Our target is general transcription and DNA repair factor IIH subunit TFB5, from Oomycota.

Target sequence: MPIVNKGVLVKCDPATKQYLLHLNETAVQHRFVIEDLDETHLFVVPDPKVIAFIEKKMDEWNEKNTYQPPTG

Starting nanobody, numbered sequentially along its chain: QVQLVESGGGLVQPGGSLRLSCAASGSTSSIDKMGWYRQAPGEQRESVASMILNRPEMYADSVKGRFTISRDNAKNTVALQMNSLKPEDTAVYYCHAAVIRSSYDLEYWGQGTQVTVSS

Modelled complex:
């Protein structure tokens, strides 16, 4: 059933979803997952601060995963 | 956060017309895509029409030429004009909005509005 309670659906690949679930378990002041729907979808609290937190962590994660040793 | 509310559904005879409307409220300036999906009983939800900023409107083949999606930026609404309706258009129609980011999308759904095409 689609959730009509206050929340926002996050669509992402399975690896990204597992990272978000990890953050939800380890970020005590930022518990944000309402429901784990399927391998590519999470339902999260609609707090703008939570959305900003997720965006920041996703940016950091992507930079970490895409770093390659530079020539120089 | 974004909230979507649909309106305009109802019962109509084949060949008739309906206009669906979806009002978006909240942080609507971040919305990159708006559109309509539909789901008939026992079937999968399917895209009907969508608009992405600075891109041509997209339609399902089954509705091209009959349905027109439009956006009223002043009222943060998206509408679906449905003409030449057929019994196979009978479904619950859902408003959909997305905030597109590089590694994830935020998706918002309305509660749906019933469209029934029957004589």
């Amino acid at each position: 059933m689609p959730i009509v309670n206050k929340g926002v659906l996050v669509k992402c690949d399975p690896a990204t979803k597992q990272y978000l679930l990890h953050l939800n378990e380890t970020a005590v002041q930022h518990r944000f997952v309402i429901e784990d729907l399927d391998e590519t979808h999470l339902f999260v609290v609609p707090d703008p601060k939570v959305i900003a937190f997720i965006e920041k962590k996703m940016d950091e994660w992507n930079e970490k995963n895409t770093y390659q040793p530079p020539t120089g | 956060q974004v909230q979507l509310v649909e309106s305009g559904g109802g019962l109509v005879q084949p060949g008739g017309s309906l206009r669906l409307s979806c009002a978006a409220s909240g942080s609507t300036s971040s919305i990159d895509k708006m559109g309509w999906y539909r789901q008939a009983p026992g079937e999968q939800r399917e895209s009907v029409a969508s608009m992405i900023l600075n891109r041509p409107e997209m339609y399902a083949d089954s509705v091209k030429g009959r349905f027109t999606i439009s956006r009223d930026n002043a009222k943060n609404t998206v509408a679906l004009q449905m003409n030449s309706l057929k019994p196979e258009d009978t479904a619950v129609y859902y408003c959909h909005a997305a905030v597109i980011r590089s590694s994830y999308d935020l998706e918002y759904w309305g509660q749906g509005t019933q469209v029934t095409v029957s004589s």

All structures and outcomes here are computational predictions, and none has been measured in the laboratory.

We begin in the nanobody's CDR3 loop, with glycine in place of Ser103, which hydrogen-bonds to the target's Asn62. The variant scores above the start and becomes the working design. Glycine only grazes the target's Lys11, Cys12, Asp13 and Thr16, so the gain may come from a backbone that turns more freely.

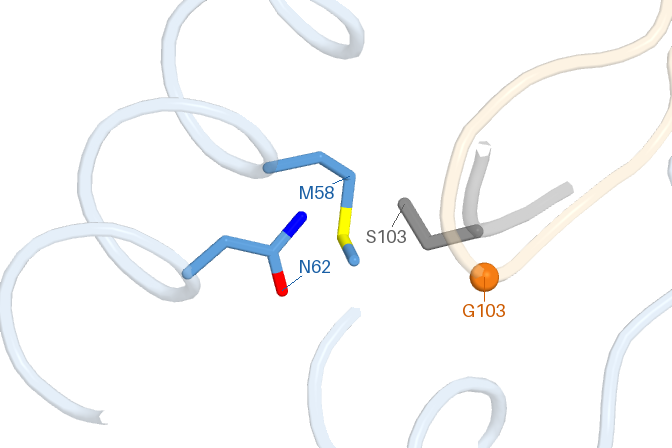
Glycine in place of Ser103 near the target's Met58 and Asn62, with the old side chain gray, the new residue orange and target residues blue. Here and below, any dashes link polar atoms that lie close in one sampled model; only those that persist from model to model count as bonds in the text.

Step two puts tyrosine in place of Glu107, which lies against the target's Leu9 and shares a backbone hydrogen bond with it. This ranks better, and we keep it. Tyrosine holds that bond and covers both Leu9 and Lys11, probably burying more nonpolar surface. The pose also shifts: the binder's Leu106 settles against the target's Val10 and Glu55, while its Tyr104 leaves Val10 and hydrogen-bonds to Asp59.

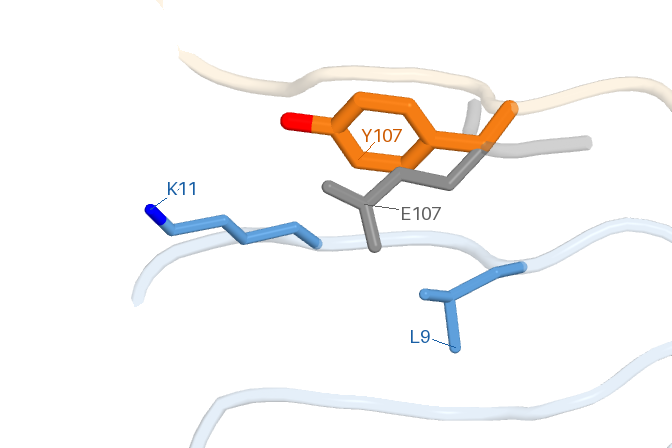
Tyrosine in place of Glu107, with the target's Leu9 and Lys11.

Next door, we try aspartate in place of Tyr108, whose ring rests on the target's Val8. The result scores far below the working design and is dropped. No reliable pose emerges. A short, charged side chain is presumably a poor cover for a hydrophobic valine.

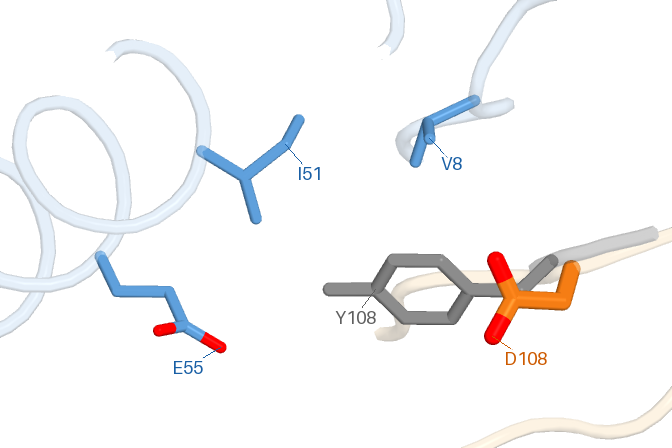
Aspartate in place of Tyr108, with the target's Val8, Ile51 and Glu55.

Step four is aspartate in place of Tyr104, which leans on Met58 and Asp59 in a target helix and hydrogen-bonds to the latter. It ranks far worse and is set aside. The model cannot place the binder with confidence, plausibly because the ring is gone and one carboxylate would face another.

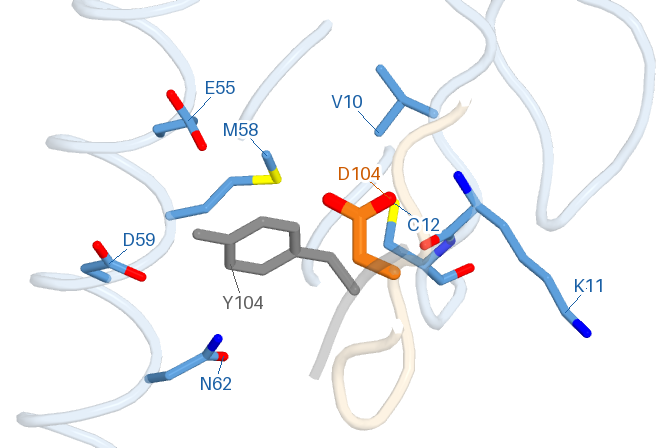
Aspartate in place of Tyr104, overlaid on the earlier pose near the target's Met58 and Asp59.

Now come two CDR3 mutations: valine in place of Ala98, which has no lasting target contact, and serine in place of Asp105, whose backbone bonds to that of the target's Lys11. Together they score above the working design, and both carry forward. Val98 makes no lasting contact either, Ser105 keeps the backbone bond, and the binder's Tyr104 gains contact with the target's Cys12. Altered loop shape or charge could be responsible, but neither mutation can be credited alone.

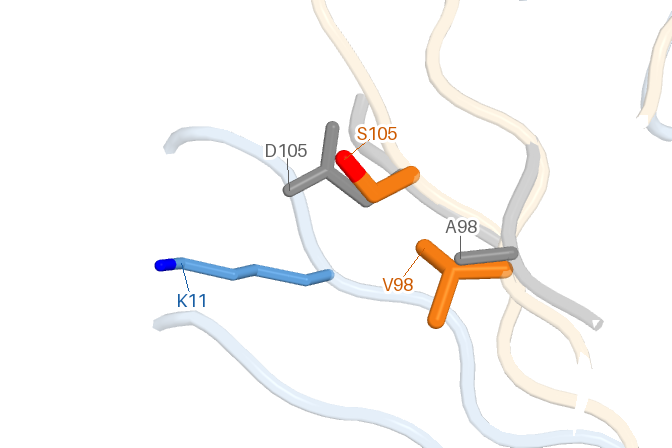
Serine in place of Asp105 and valine in place of Ala98, with the target's Lys11.

Step six brings asparagine in place of Asp32 in CDR1, with threonine in place of Val99 and proline in place of Ser102 in CDR3. Only Ser102 touches the target steadily, through a backbone hydrogen bond to Asn62. The trio ranks better and joins the working design. Proline retains that bond and the other two gain no steady partner, so the contacts offer no explanation. Proline might stiffen the loop, though its share is unknown.

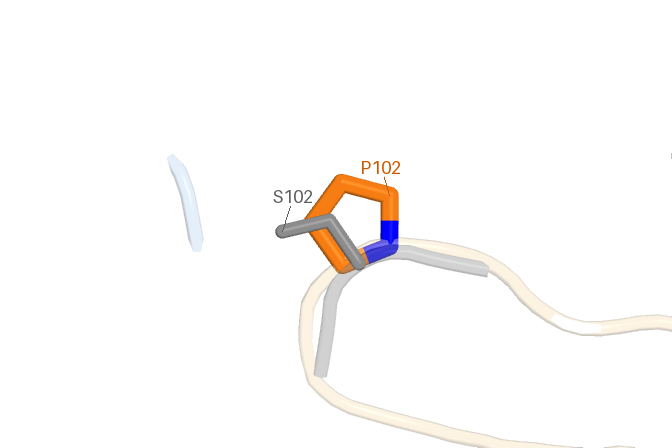
Proline in place of Ser102, with no target residue near enough to draw.

We next put glutamate in place of Tyr104, which now lies along the target's Glu55, Met58 and Asp59, still hydrogen-bonded to Asp59. The score falls far below that of the working design, which stands. There is no dependable pose. Glutamate reaches farther than aspartate, but likely brings the same unwelcome charge to an acidic helix face.

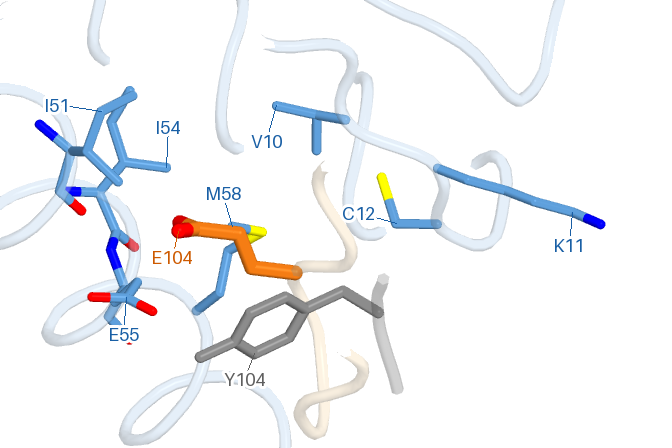
Glutamate in place of Tyr104, overlaid on the earlier pose near the target's Glu55 and Met58.

Step eight pairs aspartate in place of Gly103 with proline in place of Tyr107. The glycine skims the target's Lys11, Cys12, Asp13 and Asn62; the tyrosine covers Leu9 and Lys11 and bonds to Leu9's backbone. The pair ranks far worse, and we discard it. The binder finds no convincing position. Either mutation could be responsible: aspartate may repel the target's Asp13, and proline lacks the amide hydrogen used in strand pairing.

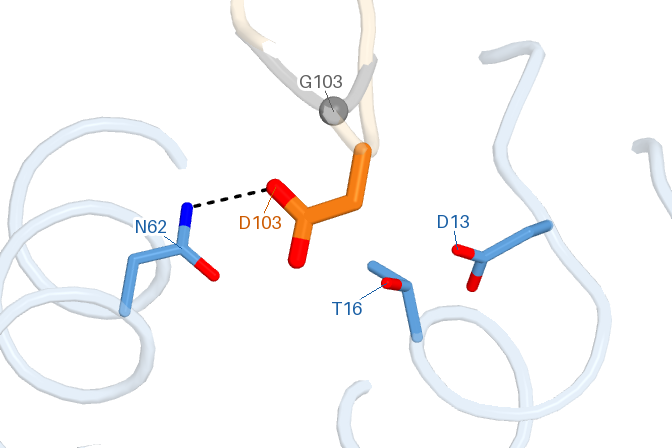
Aspartate in place of Gly103, with the target's Asp13, Thr16 and Asn62.

Then we have glutamate in place of Ser105, the backbone partner of the target's Lys11. It scores about level with the working design, so serine stays. The backbone bond persists and the longer side chain lies against Lys11, for no apparent gain. This position seems to work mainly through its main chain.

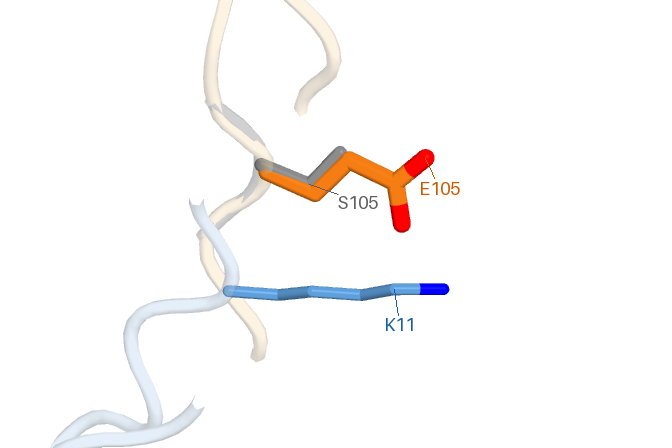
Glutamate in place of Ser105, with the target's Lys11.

Step ten tries valine in place of Tyr104, the ring spanning the target's Glu55, Met58 and Asp59. This variant ranks far worse and is not kept. Valine touches Cys12 and Met58 but cannot hydrogen-bond to Asp59. Around it, the binder's Arg101 meets the target's Glu55, Gly103 forms a backbone bond with Asp13, and Tyr108 abandons Val8 to hydrogen-bond with Glu55. These new contacts apparently cannot repay the lost ring.

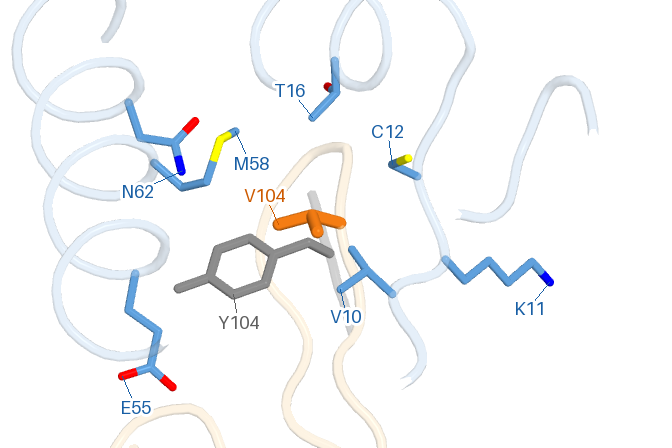
Valine in place of Tyr104, with target residues including Cys12, Glu55 and Met58.

Aspartate in place of Tyr104 comes up again, this time in the updated working design, where the tyrosine touches the target's Glu55, Met58 and Asp59. It scores far below, and tyrosine remains. Once more the pose is unresolved, suggesting that the mutations adopted since step four do not offset this one.

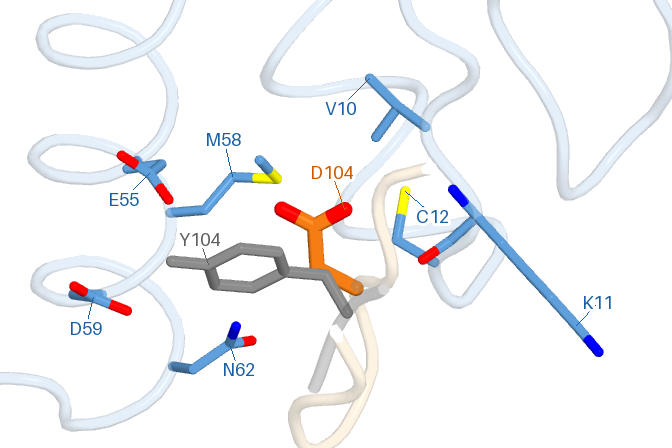
Aspartate in place of Tyr104, overlaid on the earlier pose near the target's Glu55, Met58 and Asp59.

Step twelve combines aspartate in place of Ser105, isoleucine in place of Leu106 and glutamate in place of Tyr107. On the target, Ser105 bonds to Lys11's backbone, Leu106 nestles against Val8, Val10 and Glu55, and Tyr107 bonds to Leu9 while covering it and Lys11. The combination ranks far worse and goes no further. Both backbone bonds survive, but Ile106 makes only glancing contacts and Glu107 no longer covers Lys11. The binder's Tyr104 loses its bond to Asp59, and its Gln1 lets go of the target's Ala52 and Glu55. Backbone pairing seems insufficient without snug side chains, though the blame cannot be divided.

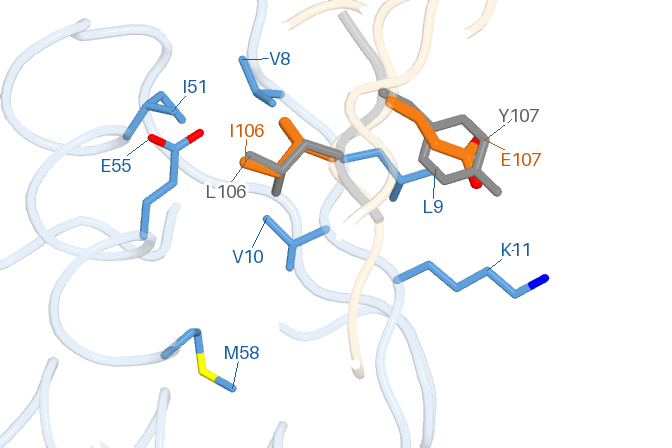
Isoleucine in place of Leu106 and glutamate in place of Tyr107, with target residues including Val8, Leu9, Val10 and Lys11.

Next is lysine in place of Tyr104, which sits against the target's Met58 and the acidic Glu55 and Asp59. Lysine scores far below the working design, and we leave it behind. It yields no trustworthy pose, so complementary charge appears to be no substitute for a broad, rigid ring.

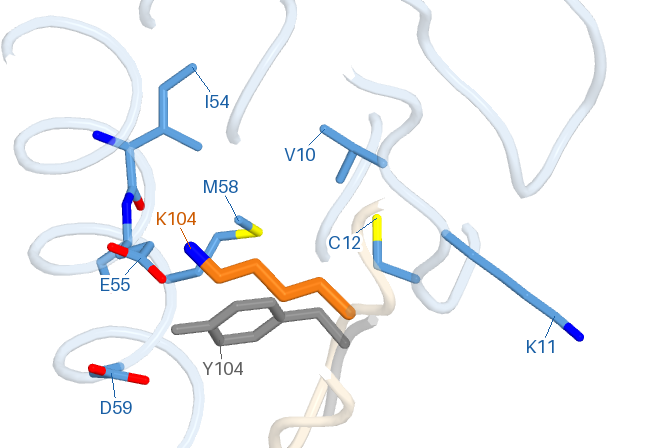
Lysine in place of Tyr104, overlaid on the earlier pose near the target's Glu55, Met58 and Asp59.

Step fourteen puts leucine in place of Tyr104, again replacing the ring that contacts the target's Glu55, Met58 and Asp59. It ranks far worse, leaving the working design unchanged. Leucine settles on Val10 and Met58 with no bond to Asp59, while the binder's Arg101 gains contact with Glu55 and its Gln1 loses Ala52. As with valine, hydrophobicity seems enough to preserve a pose, but not to match tyrosine's reach and hydroxyl.

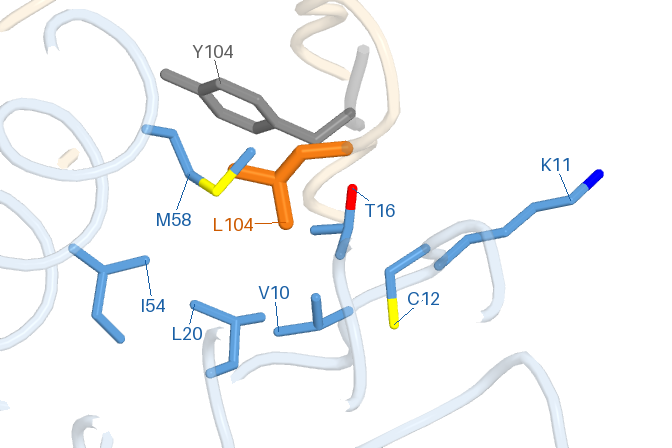
Leucine in place of Tyr104, with target residues including Val10, Cys12 and Met58.

Now we take glycine in place of Ser105, backbone-bonded to the target's Lys11, and histidine in place of Tyr108, which covers the target's Val8 and Ile51. This pair scores far below the working design and is dropped. Glycine keeps the bond, while histidine merely brushes Val8. The smaller, more polar ring is a likely cause, though glycine could also loosen the strand.

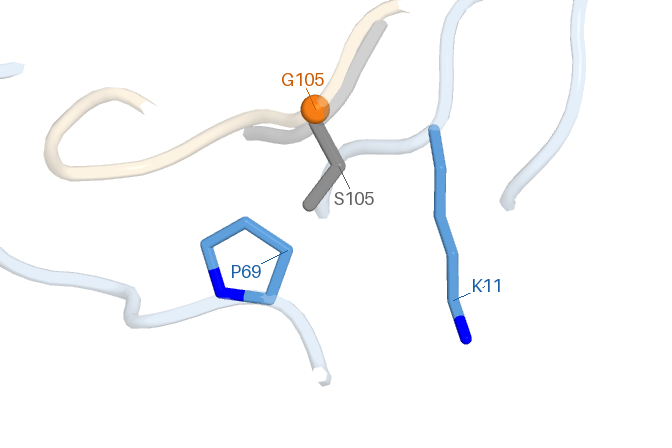
Glycine in place of Ser105, with the target's Lys11 and Pro69.

Step sixteen brings asparagine in place of Tyr104, tyrosine in place of Leu106 and lysine in place of Tyr107. The outgoing residues contact, respectively, the target's Glu55, Met58 and Asp59; its Val8, Val10 and Glu55; and its Leu9 and Lys11. The variant ranks far worse and is not adopted. No credible pose appears. Losing Tyr104 might suffice, but a bulkier residue at 106 and a lysine beside the target's Lys11 could contribute.

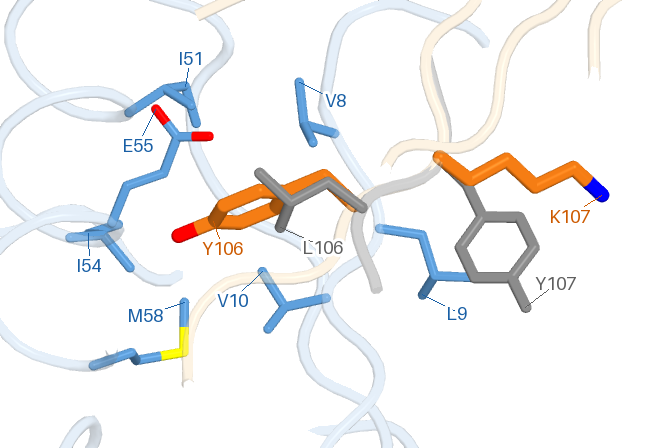
Lysine in place of Tyr107 and tyrosine in place of Leu106, overlaid on the earlier pose near the target's Val8, Leu9 and Val10.

The best design is therefore the one from step six, carrying Asn32, Val98, Thr99, Pro102, Gly103, Ser105 and Tyr107. It ranks far better than the start, and its interface is predicted with confidence.

Its sequence: QVQLVESGGGLVQPGGSLRLSCAASGSTSSINKMGWYRQAPGEQRESVASMILNRPEMYADSVKGRFTISRDNAKNTVALQMNSLKPEDTAVYYCHAVTIRPGYSLYYWGQGTQVTVSS

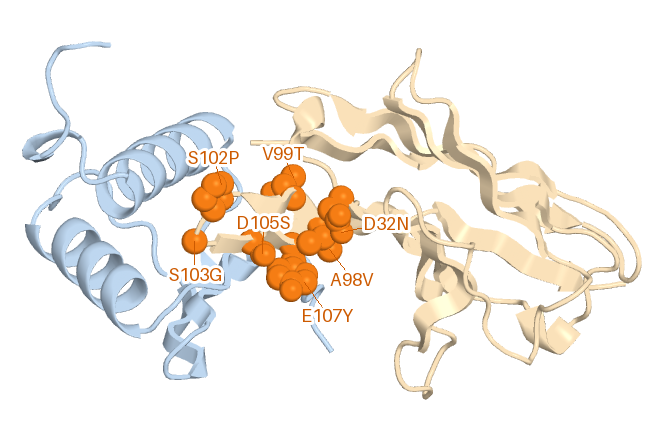
The whole final complex, with the target pale blue, the binder pale orange and side chains that differ from the start as orange spheres.

So what does this target want? The predictions favor a CDR3 that pairs with a target strand, binder positions 105 and 107 bonding to the backbones of Lys11 and Leu9. Position 105 accepts serine or glutamate, while 107 prefers tyrosine to glutamate. Leucine at 106 and tyrosine at 108 cover the target's hydrophobic Val8, Val10 and Ile51. At 104, tyrosine outranks every replacement tried, probably by combining a ring against Met58 with a hydrogen bond to Asp59. Glycine is favored over serine at 103.

Around this core, the binder's Arg101 forms salt bridges with Glu55 and Asp59, and Pro102 bonds to Asn62. Its framework adds contacts never tested by mutation: Gln1 and Gln3 near the target's Pro48, and Arg45, Tyr94, Trp109 and Gln111 at Asn5 and Lys6. The predictions argue against charged or aliphatic residues at 104, aspartate at 108, and combinations that thin the packing from 106 to 108 or interrupt the backbone pairing.